# Tuning a minibinder against peroxisomal-coenzyme A synthetase

The surface this binder covers on peroxisomal-coenzyme A synthetase runs from an acidic, alanine-rich helix, across a largely hydrophobic strand and its flanking loops, to a short helix near the end of the chain.

Target sequence: MHGVRDKQGRGLSGRLKELINRGGEKISPLEVDGALLAHPWVAEAVSFGAPDPKYGEVVAAAVVLKEGWEGAFEGADEAAKEAAAVESIREATGKVLSGFKVPGKGLLFVTKALPKGATGKVQRRHMPAAFLGDKA

The 63-residue minibinder meets it mainly through its second and third helices.

Starting design: QRLTLEDLTPEQREELRKKVNKKIKKYDLKDPYAKSRIVYFLYRKGFELKEAYKIVRQYIKEQ

Predicted complex (target, then binder):
Amino acid sequence: MHGVRDKQGRGLSGRLKELINRGGEKISPLEVDGALLAHPWVAEAVSFGAPDPKYGEVVAAAVVLKEGWEGAFEGADEAAKEAAAVESIREATGKVLSGFKVPGKGLLFVTKALPKGATGKVQRRHMPAAFLGDKA
Amino acid sequence: QRLTLEDLTPEQREELRKKVNKKIKKYDLKDPYAKSRIVYFLYRKGFELKEAYKIVRQYIKEQ
């Protein structure tokens, strides 16, 4: 880009379009991603805004889990393991973030891979359509 | 008090099965995110998260 620079060098996590706006509270997706990634089972994480009738948007996220995460759930069926993983990640995240920043129980998606755009990059703007479908 | 399948009458279960099967066809199970969308749909209808995963897994198997 000729003649135009961001003097602060920030690809800001705080771009207005990228913030999750929960009832007027601006939530940084990068802050949420970092908290999710701190969980020992989480290999990849992307948070995003999900539509909400009360708040306009609420926090949602998708995570890819590291291989071997299932070892903590002896004897449980697959559905029980997935639900328990969601609860473990939400509990750990709630210890380091305010509760309104924690992805909701039905809004933390476990997946084998995050969607990638034509450039091969994960782009946050594509997550709602991928995980929420037409209601995104 | 979130729902399980046991809370539904047989008629309600059949209606749910039809709706879920329609979404399975709509989203195409080759799409790796189809499962997530159907779990989200069931959770919004009031099902427990564990139950939503179980329903989706069961109905996908029946295809």

All structures and binding changes here come from computation, not from laboratory measurement. Every mutation is made in the binder, on the running best, which at first is the starting design.

Variant 1. Problem: Arginine 44 to tryptophan and arginine 57 to lysine come together. Arg44 touches target Lys135, while Arg57 touches target Glu78 and forms a salt bridge with Glu82. Which way does affinity shift? Solution: Sharply downward, in the prediction. No reliable binding pose emerges, and the two effects cannot be separated.

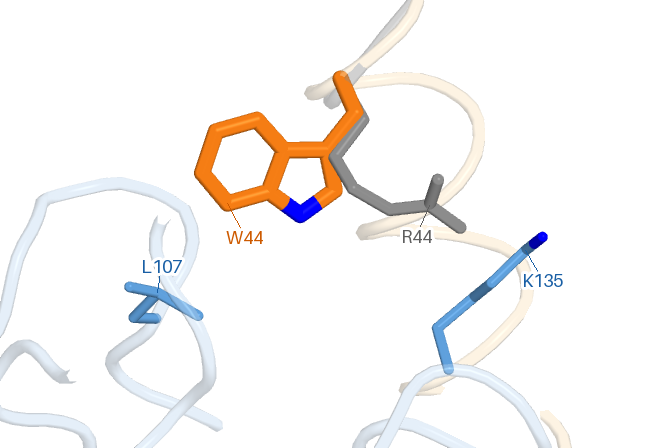
Arginine 44 to tryptophan, overlaid on the earlier pose, with the old side chain gray, the new one orange, and target Leu107 and Lys135 blue. Throughout, dashed lines are the polar contacts of just the one model drawn; the discussion ignores those that don't recur across predictions.

Variant 2. Problem: Leucine 49 to phenylalanine accompanies arginine 57 to lysine, both in helix 3. Leu49 rests against target Ala83, Val86 and Lys105. Does this variant outperform the running best? Solution: No, it is predicted to bind less well. Its placement is uncertain; the ring may fit poorly, or lysine may pair less well with target Glu82.

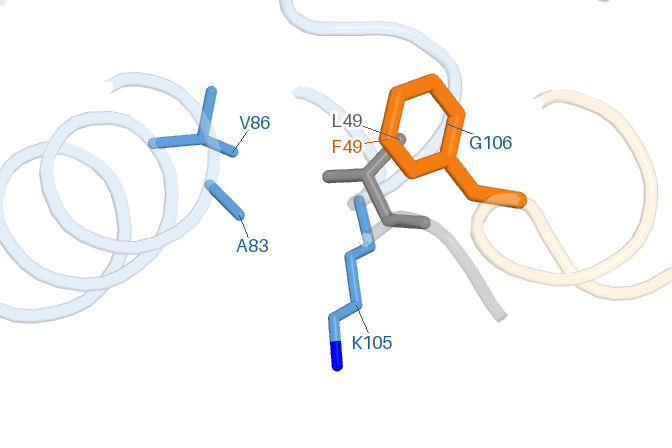
Leucine 49 to phenylalanine, beside target Ala83, Val86 and Lys105.

Variant 3. Problem: Lysine 26 to tryptophan joins arginine 37 to glutamate. Lys26 pairs with target Asp134, and Arg37 hydrogen-bonds to the target backbone at Ala129 and Ala130. Is binding compromised? Solution: Yes, predicted binding suffers badly. No dependable complex forms, perhaps because neither replacement can supply the original positive charge.

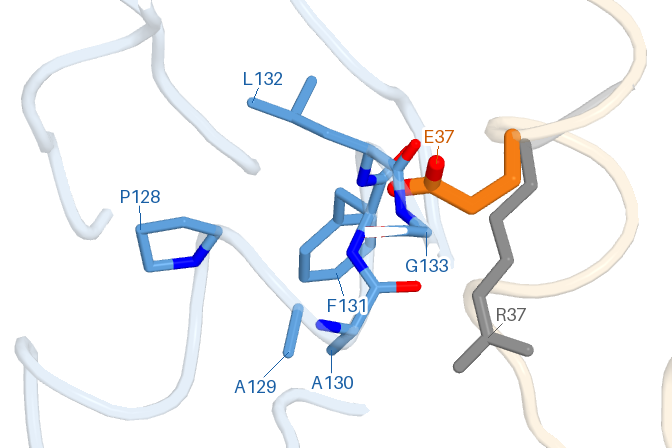
Arginine 37 to glutamate, overlaid on the earlier pose near target Ala129 and Ala130.

Variant 4. Problem: Serine 36 to histidine enlarges a helix 2 residue lying against target Phe109 and Phe131. Where does affinity go? Solution: Far upward, by prediction, and this becomes the running best. His36 keeps both contacts and hydrogen-bonds to target Thr111, while binder Tyr33 gains a bond to the backbone of target Leu114. A polar ring probably suits this meeting of aromatic side chains and a hydroxyl.

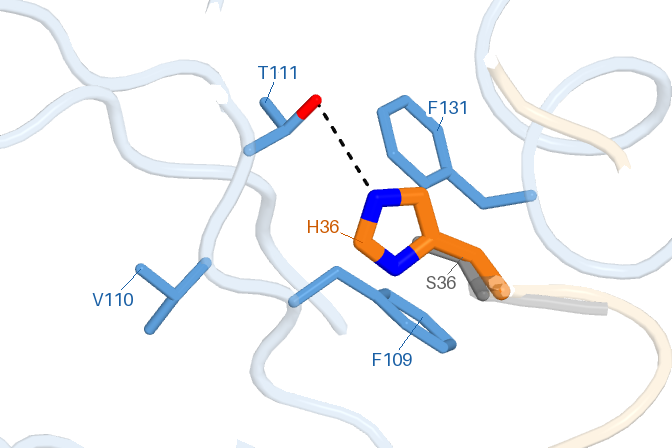
Serine 36 to histidine, among target Phe109, Thr111 and Phe131.

Variant 5. Problem: Histidine 36 to glycine removes the side chain touching those phenylalanines and target Thr111. Does it beat the running best? Solution: No, modelled binding is far weaker. The pose is unresolved, and glycine plausibly both leaves a gap and loosens the helix.

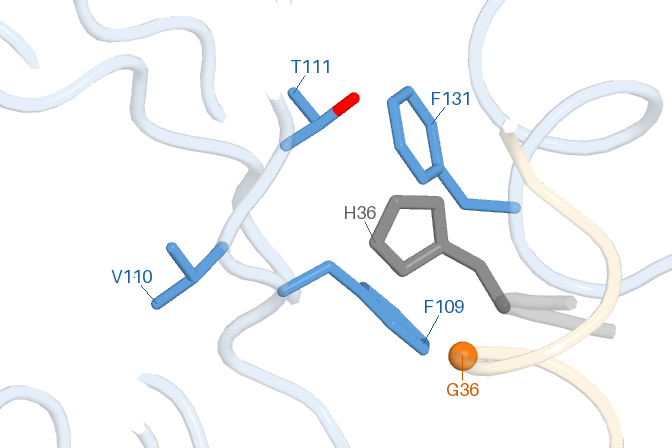
Histidine 36 to glycine, with target Phe109, Thr111 and Phe131.

Variant 6. Problem: Arginine 37 to methionine comes with arginine 44 to asparagine. Arg37 lies along target Ala129 through Gly133; Arg44 now has no lasting contact. Does binding suffer? Solution: Yes, heavily, according to the prediction. No clear pose appears. Methionine cannot donate arginine's hydrogen bonds, a likely cause, though asparagine may also weaken the helix.

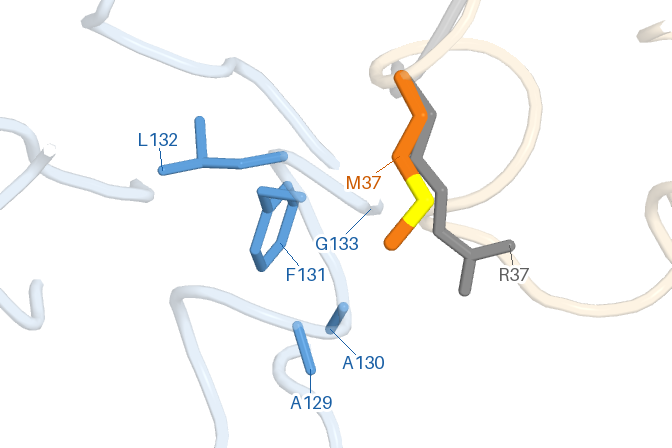
Arginine 37 to methionine, overlaid on the earlier pose beside target Ala129 through Gly133.

Variant 7. Problem: Histidine 36 to alanine puts a methyl group where the ring meets target Phe109, Thr111 and Phe131. How does affinity respond? Solution: It is expected to drop steeply. Ala36 still touches both phenylalanines but loses the Thr111 bond, and binder Arg37 loses its bond to target Ala129. Binder Pro32 gains a backbone bond to Thr111, apparently without compensating. Since alanine favors helices, the missing ring is the likelier cause.

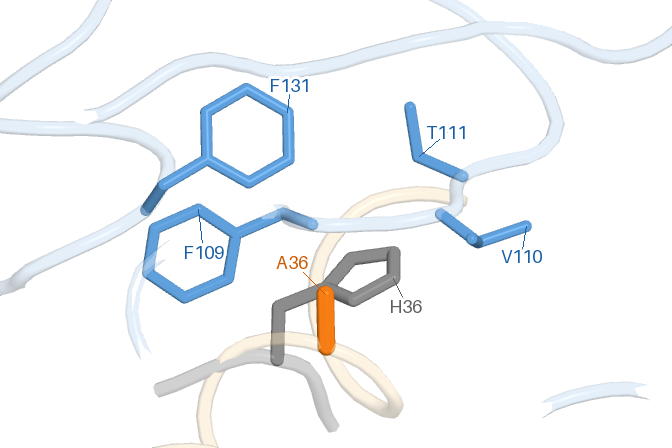
Histidine 36 to alanine, facing target Phe109, Thr111 and Phe131.

Variant 8. Problem: Lysine 35 to methionine replaces a helix 2 residue that forms a salt bridge with target Glu82. Is this an improvement? Solution: No, computed binding falls far short. The binder finds no convincing position. Methionine is similar in size but neutral, suggesting that the charge matters.

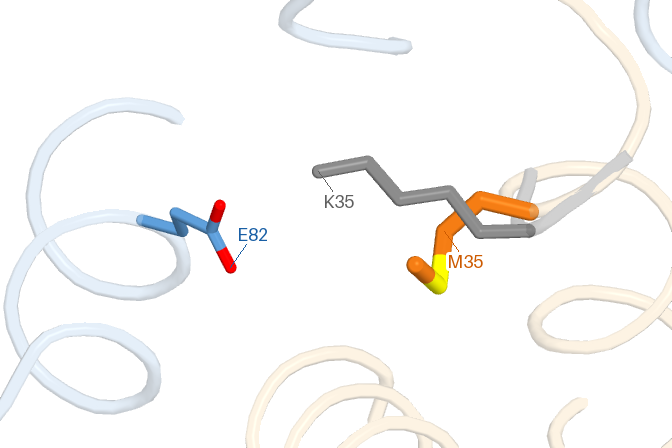
Lysine 35 to methionine, overlaid on the earlier pose near target Glu82.

Variant 9. Problem: Tyrosine 40 to glutamate and tyrosine 43 to proline alter helix 2. Tyr40 covers target Leu107, Phe109 and Leu132; Tyr43 touches target Lys105 and Gly106. Do they compromise binding? Solution: Yes, the predicted loss is large. The complex is poorly defined, and either a charge on hydrophobic surface or a helix-breaking proline could be responsible.

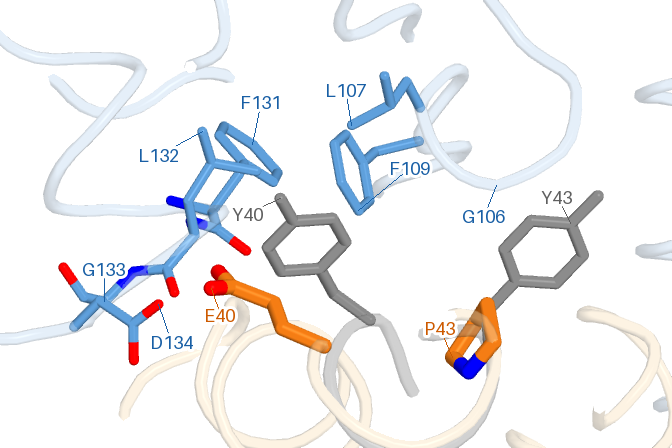
Tyrosine 40 to glutamate and tyrosine 43 to proline, overlaid on the earlier pose near target Gly106, Leu107 and Phe109.

Variant 10. Problem: Tyrosine 40 to valine places a smaller hydrophobic residue over that same leucine and phenylalanine patch. Which way does affinity move? Solution: Far downward, as modelled. No trustworthy pose results. Valine is probably too short, and like glutamate it lacks a broad aromatic face.

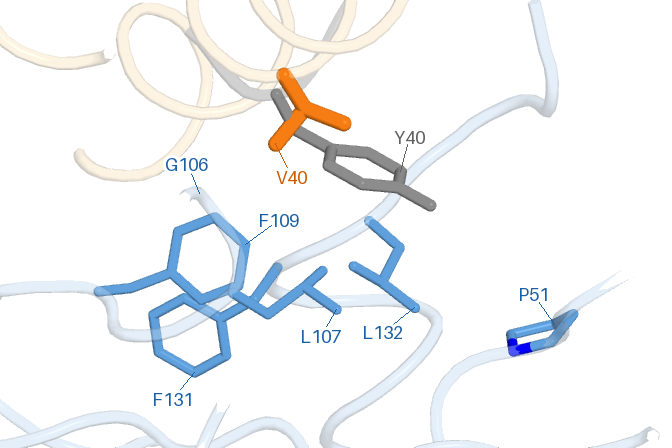
Tyrosine 40 to valine, with target Leu107, Phe109 and Leu132.

Variant 11. Problem: Arginine 37 to glycine removes the side chain bonded to the target backbone at Ala129 and Ala130. Does it outperform the running best? Solution: No, it is predicted to bind far worse, with no settled pose. Like glutamate and methionine, glycine has no side-chain donor, which may explain why all three variants struggle.

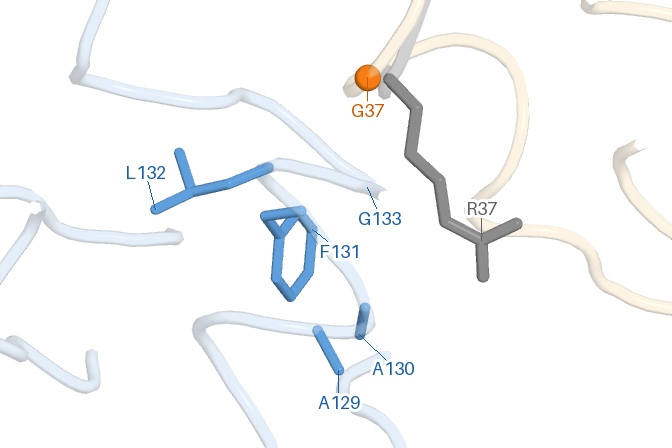
Arginine 37 to glycine, beside target Ala129 through Gly133.

Variant 12. Problem: Leucine 49 to glutamate puts an acid where leucine now touches target Val86 and Lys105. Is binding impaired? Solution: Yes, severely, in the model. The placement is unreliable. Setting a charge against valine probably costs more than the nearby lysine can repay.

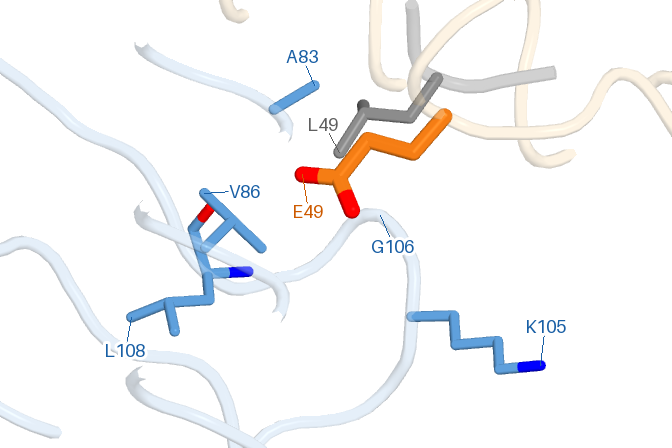
Leucine 49 to glutamate, near target Val86 and Lys105.

Variant 13. Problem: Lysine 50 to phenylalanine joins arginine 57 to leucine. Lys50 lies over target Ala79, Ala80 and Ala83; Arg57 pairs with target Glu82. What happens to affinity? Solution: A large drop is predicted. Phe50 keeps the alanine contacts and Leu57 touches target Glu78 and Ala79, but the salt bridge disappears. Binder His36 also trades its bond to target Thr111 for one to the Val110 backbone. The lost charge pair is a plausible cause, though not an isolated one.

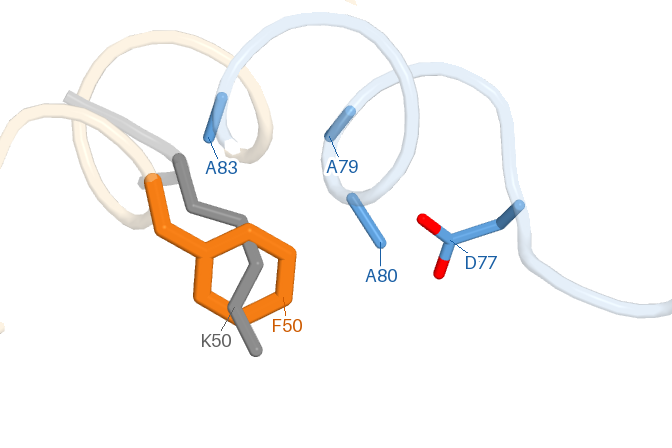
Lysine 50 to phenylalanine, over target Ala79, Ala80 and Ala83.

Variant 14. Problem: Tyrosine 33 to valine replaces a ring that touches target Pro115, Ala130 and Phe131 and hydrogen-bonds to the target backbone at Ala113 and Leu114. Does it do better? Solution: No, expected binding is much weaker. The pose is undetermined; valine presumably lacks both the reach and the hydroxyl this site favors.

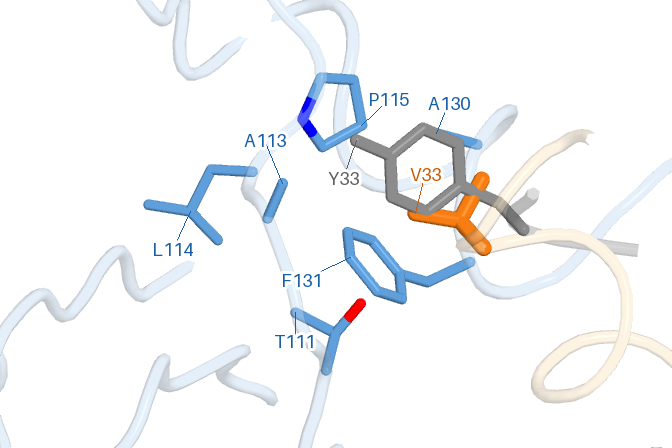
Tyrosine 33 to valine, with target Ala113, Leu114, Pro115 and Phe131.

Variant 15. Problem: Histidine 36 to leucine comes with lysine 54 to methionine. His36 bonds to target Thr111, and Lys54 touches target Ala79. Does the pair compromise binding? Solution: Yes, greatly, by prediction. No credible complex appears. Leucine, like glycine and alanine, cannot make histidine's hydrogen bond, although the second mutation may contribute.

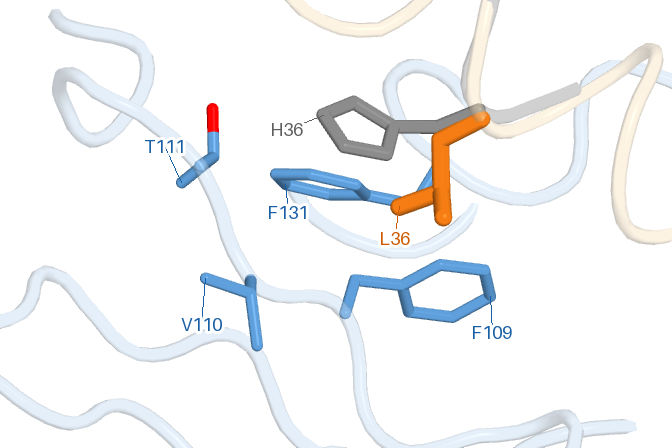
Histidine 36 to leucine, overlaid on the earlier pose near target Phe109, Thr111 and Phe131.

Variant 16. Problem: Arginine 57 to glutamate reverses the charge facing target Glu78 and Glu82. In which direction does affinity shift? Solution: Computed affinity falls steeply. The binder has no well-defined pose, probably because repulsion between acids replaces a salt bridge.

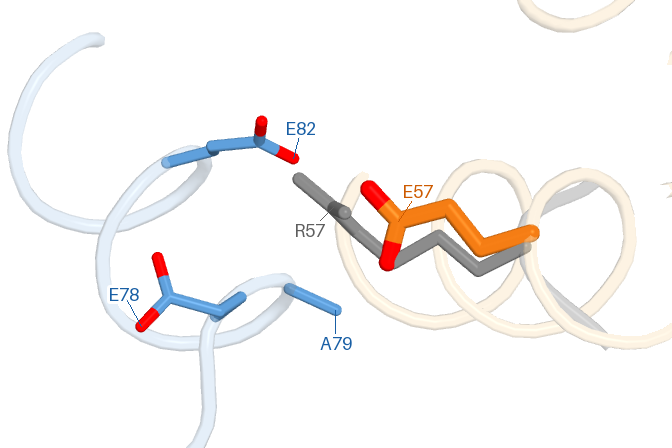
Arginine 57 to glutamate, overlaid on the earlier pose beside target Glu78 and Glu82.

Variant 17. Problem: Arginine 44 to histidine accompanies leucine 49 to histidine. Arg44 has no regular partner, while Leu49 meets target Val86 and Lys105. Does this surpass the running best? Solution: No, predicted binding is far poorer, and the pose is unclear. Position 49 may prefer an aliphatic side chain, consistent with the phenylalanine and glutamate variants, but either mutation could matter.

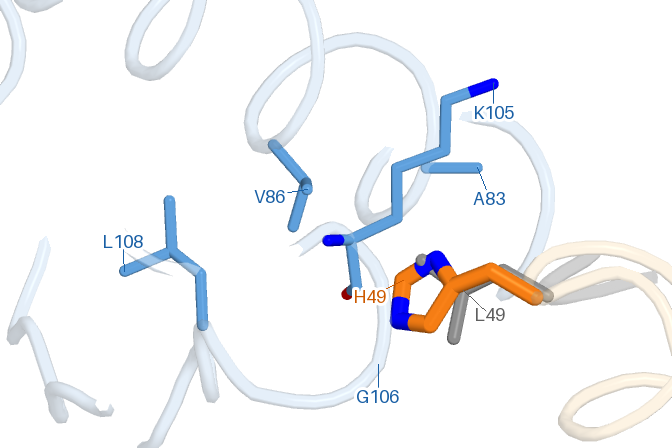
Leucine 49 to histidine, with target Ala83, Val86 and Lys105.

Variant 18. Problem: Lysine 50 to tyrosine joins lysine 54 to arginine in helix 3. Both lysines touch target Ala79, and Lys50 also reaches Ala80 and Ala83. Does binding suffer? Solution: No, it is predicted to improve, and both mutations carry forward. Tyr50 lies on target Ala79 and Ala80 and hydrogen-bonds to Asp77, while Arg54 only grazes Ala79. The new bond may help, but neither mutation is tested alone.

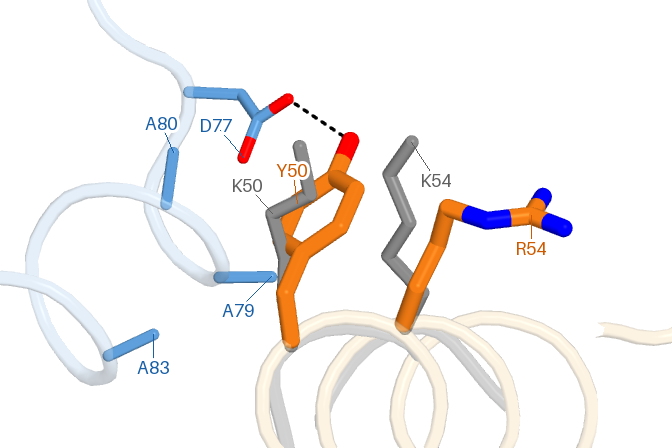
Lysine 50 to tyrosine and lysine 54 to arginine, near target Asp77, Ala79 and Ala80.

Variant 19. Problem: Glutamate 48 to aspartate shortens a loop residue with no persistent target contact, and tyrosine 50 to lysine removes the ring bonded to target Asp77. Where does affinity go? Solution: It is predicted to stay about level, so the running best stands. Asp48 remains unengaged, Lys50 covers target Ala79, Ala80 and Ala83, and binder Arg54 now forms a salt bridge with Asp77. That pairing may substitute for the tyrosine's bond.

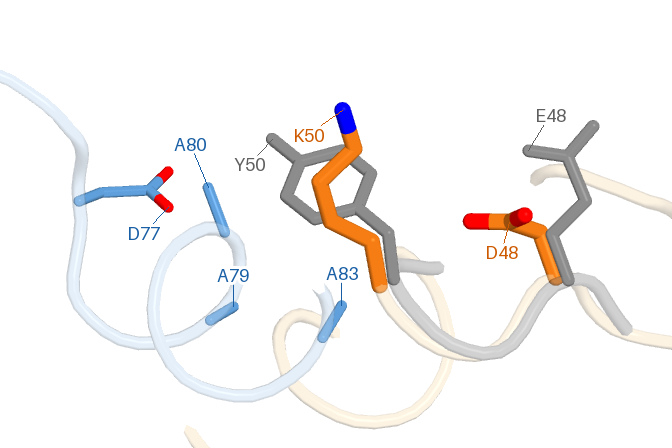
Tyrosine 50 to lysine and glutamate 48 to aspartate, with target Asp77, Ala79, Ala80 and Ala83.

The best design overall is variant 18, predicted to bind far better than the start, with a confidently modelled interface. It carries serine 36 to histidine, lysine 50 to tyrosine and lysine 54 to arginine.

Final design: QRLTLEDLTPEQREELRKKVNKKIKKYDLKDPYAKHRIVYFLYRKGFELYEAYRIVRQYIKEQ

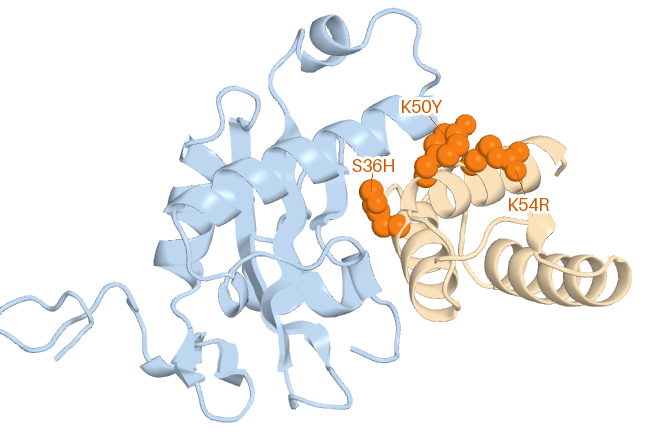
The final complex, with the target pale blue, the binder pale orange and the side chains that differ from the start as orange spheres.

The predictions favor a binder whose second helix combines packing with hydrogen bonds: Tyr33 at the target's Ala113 loop, His36 against target Phe109, Thr111 and Phe131, and Arg37 donating to the backbone of the target's short helix. Alongside them, the broad ring of binder Tyr40 covers the hydrophobic patch.

Toward the target's acidic helix, they favor positive charges at binder positions 35 and 57, leucine at 49, and possibly a partner for target Asp77 from either Tyr50 or Arg54. They disfavor shrinking the rings at 33, 36 and 40, removing the donor at 37, neutralizing or reversing the charges facing target Glu82, and placing acids against hydrophobic surface.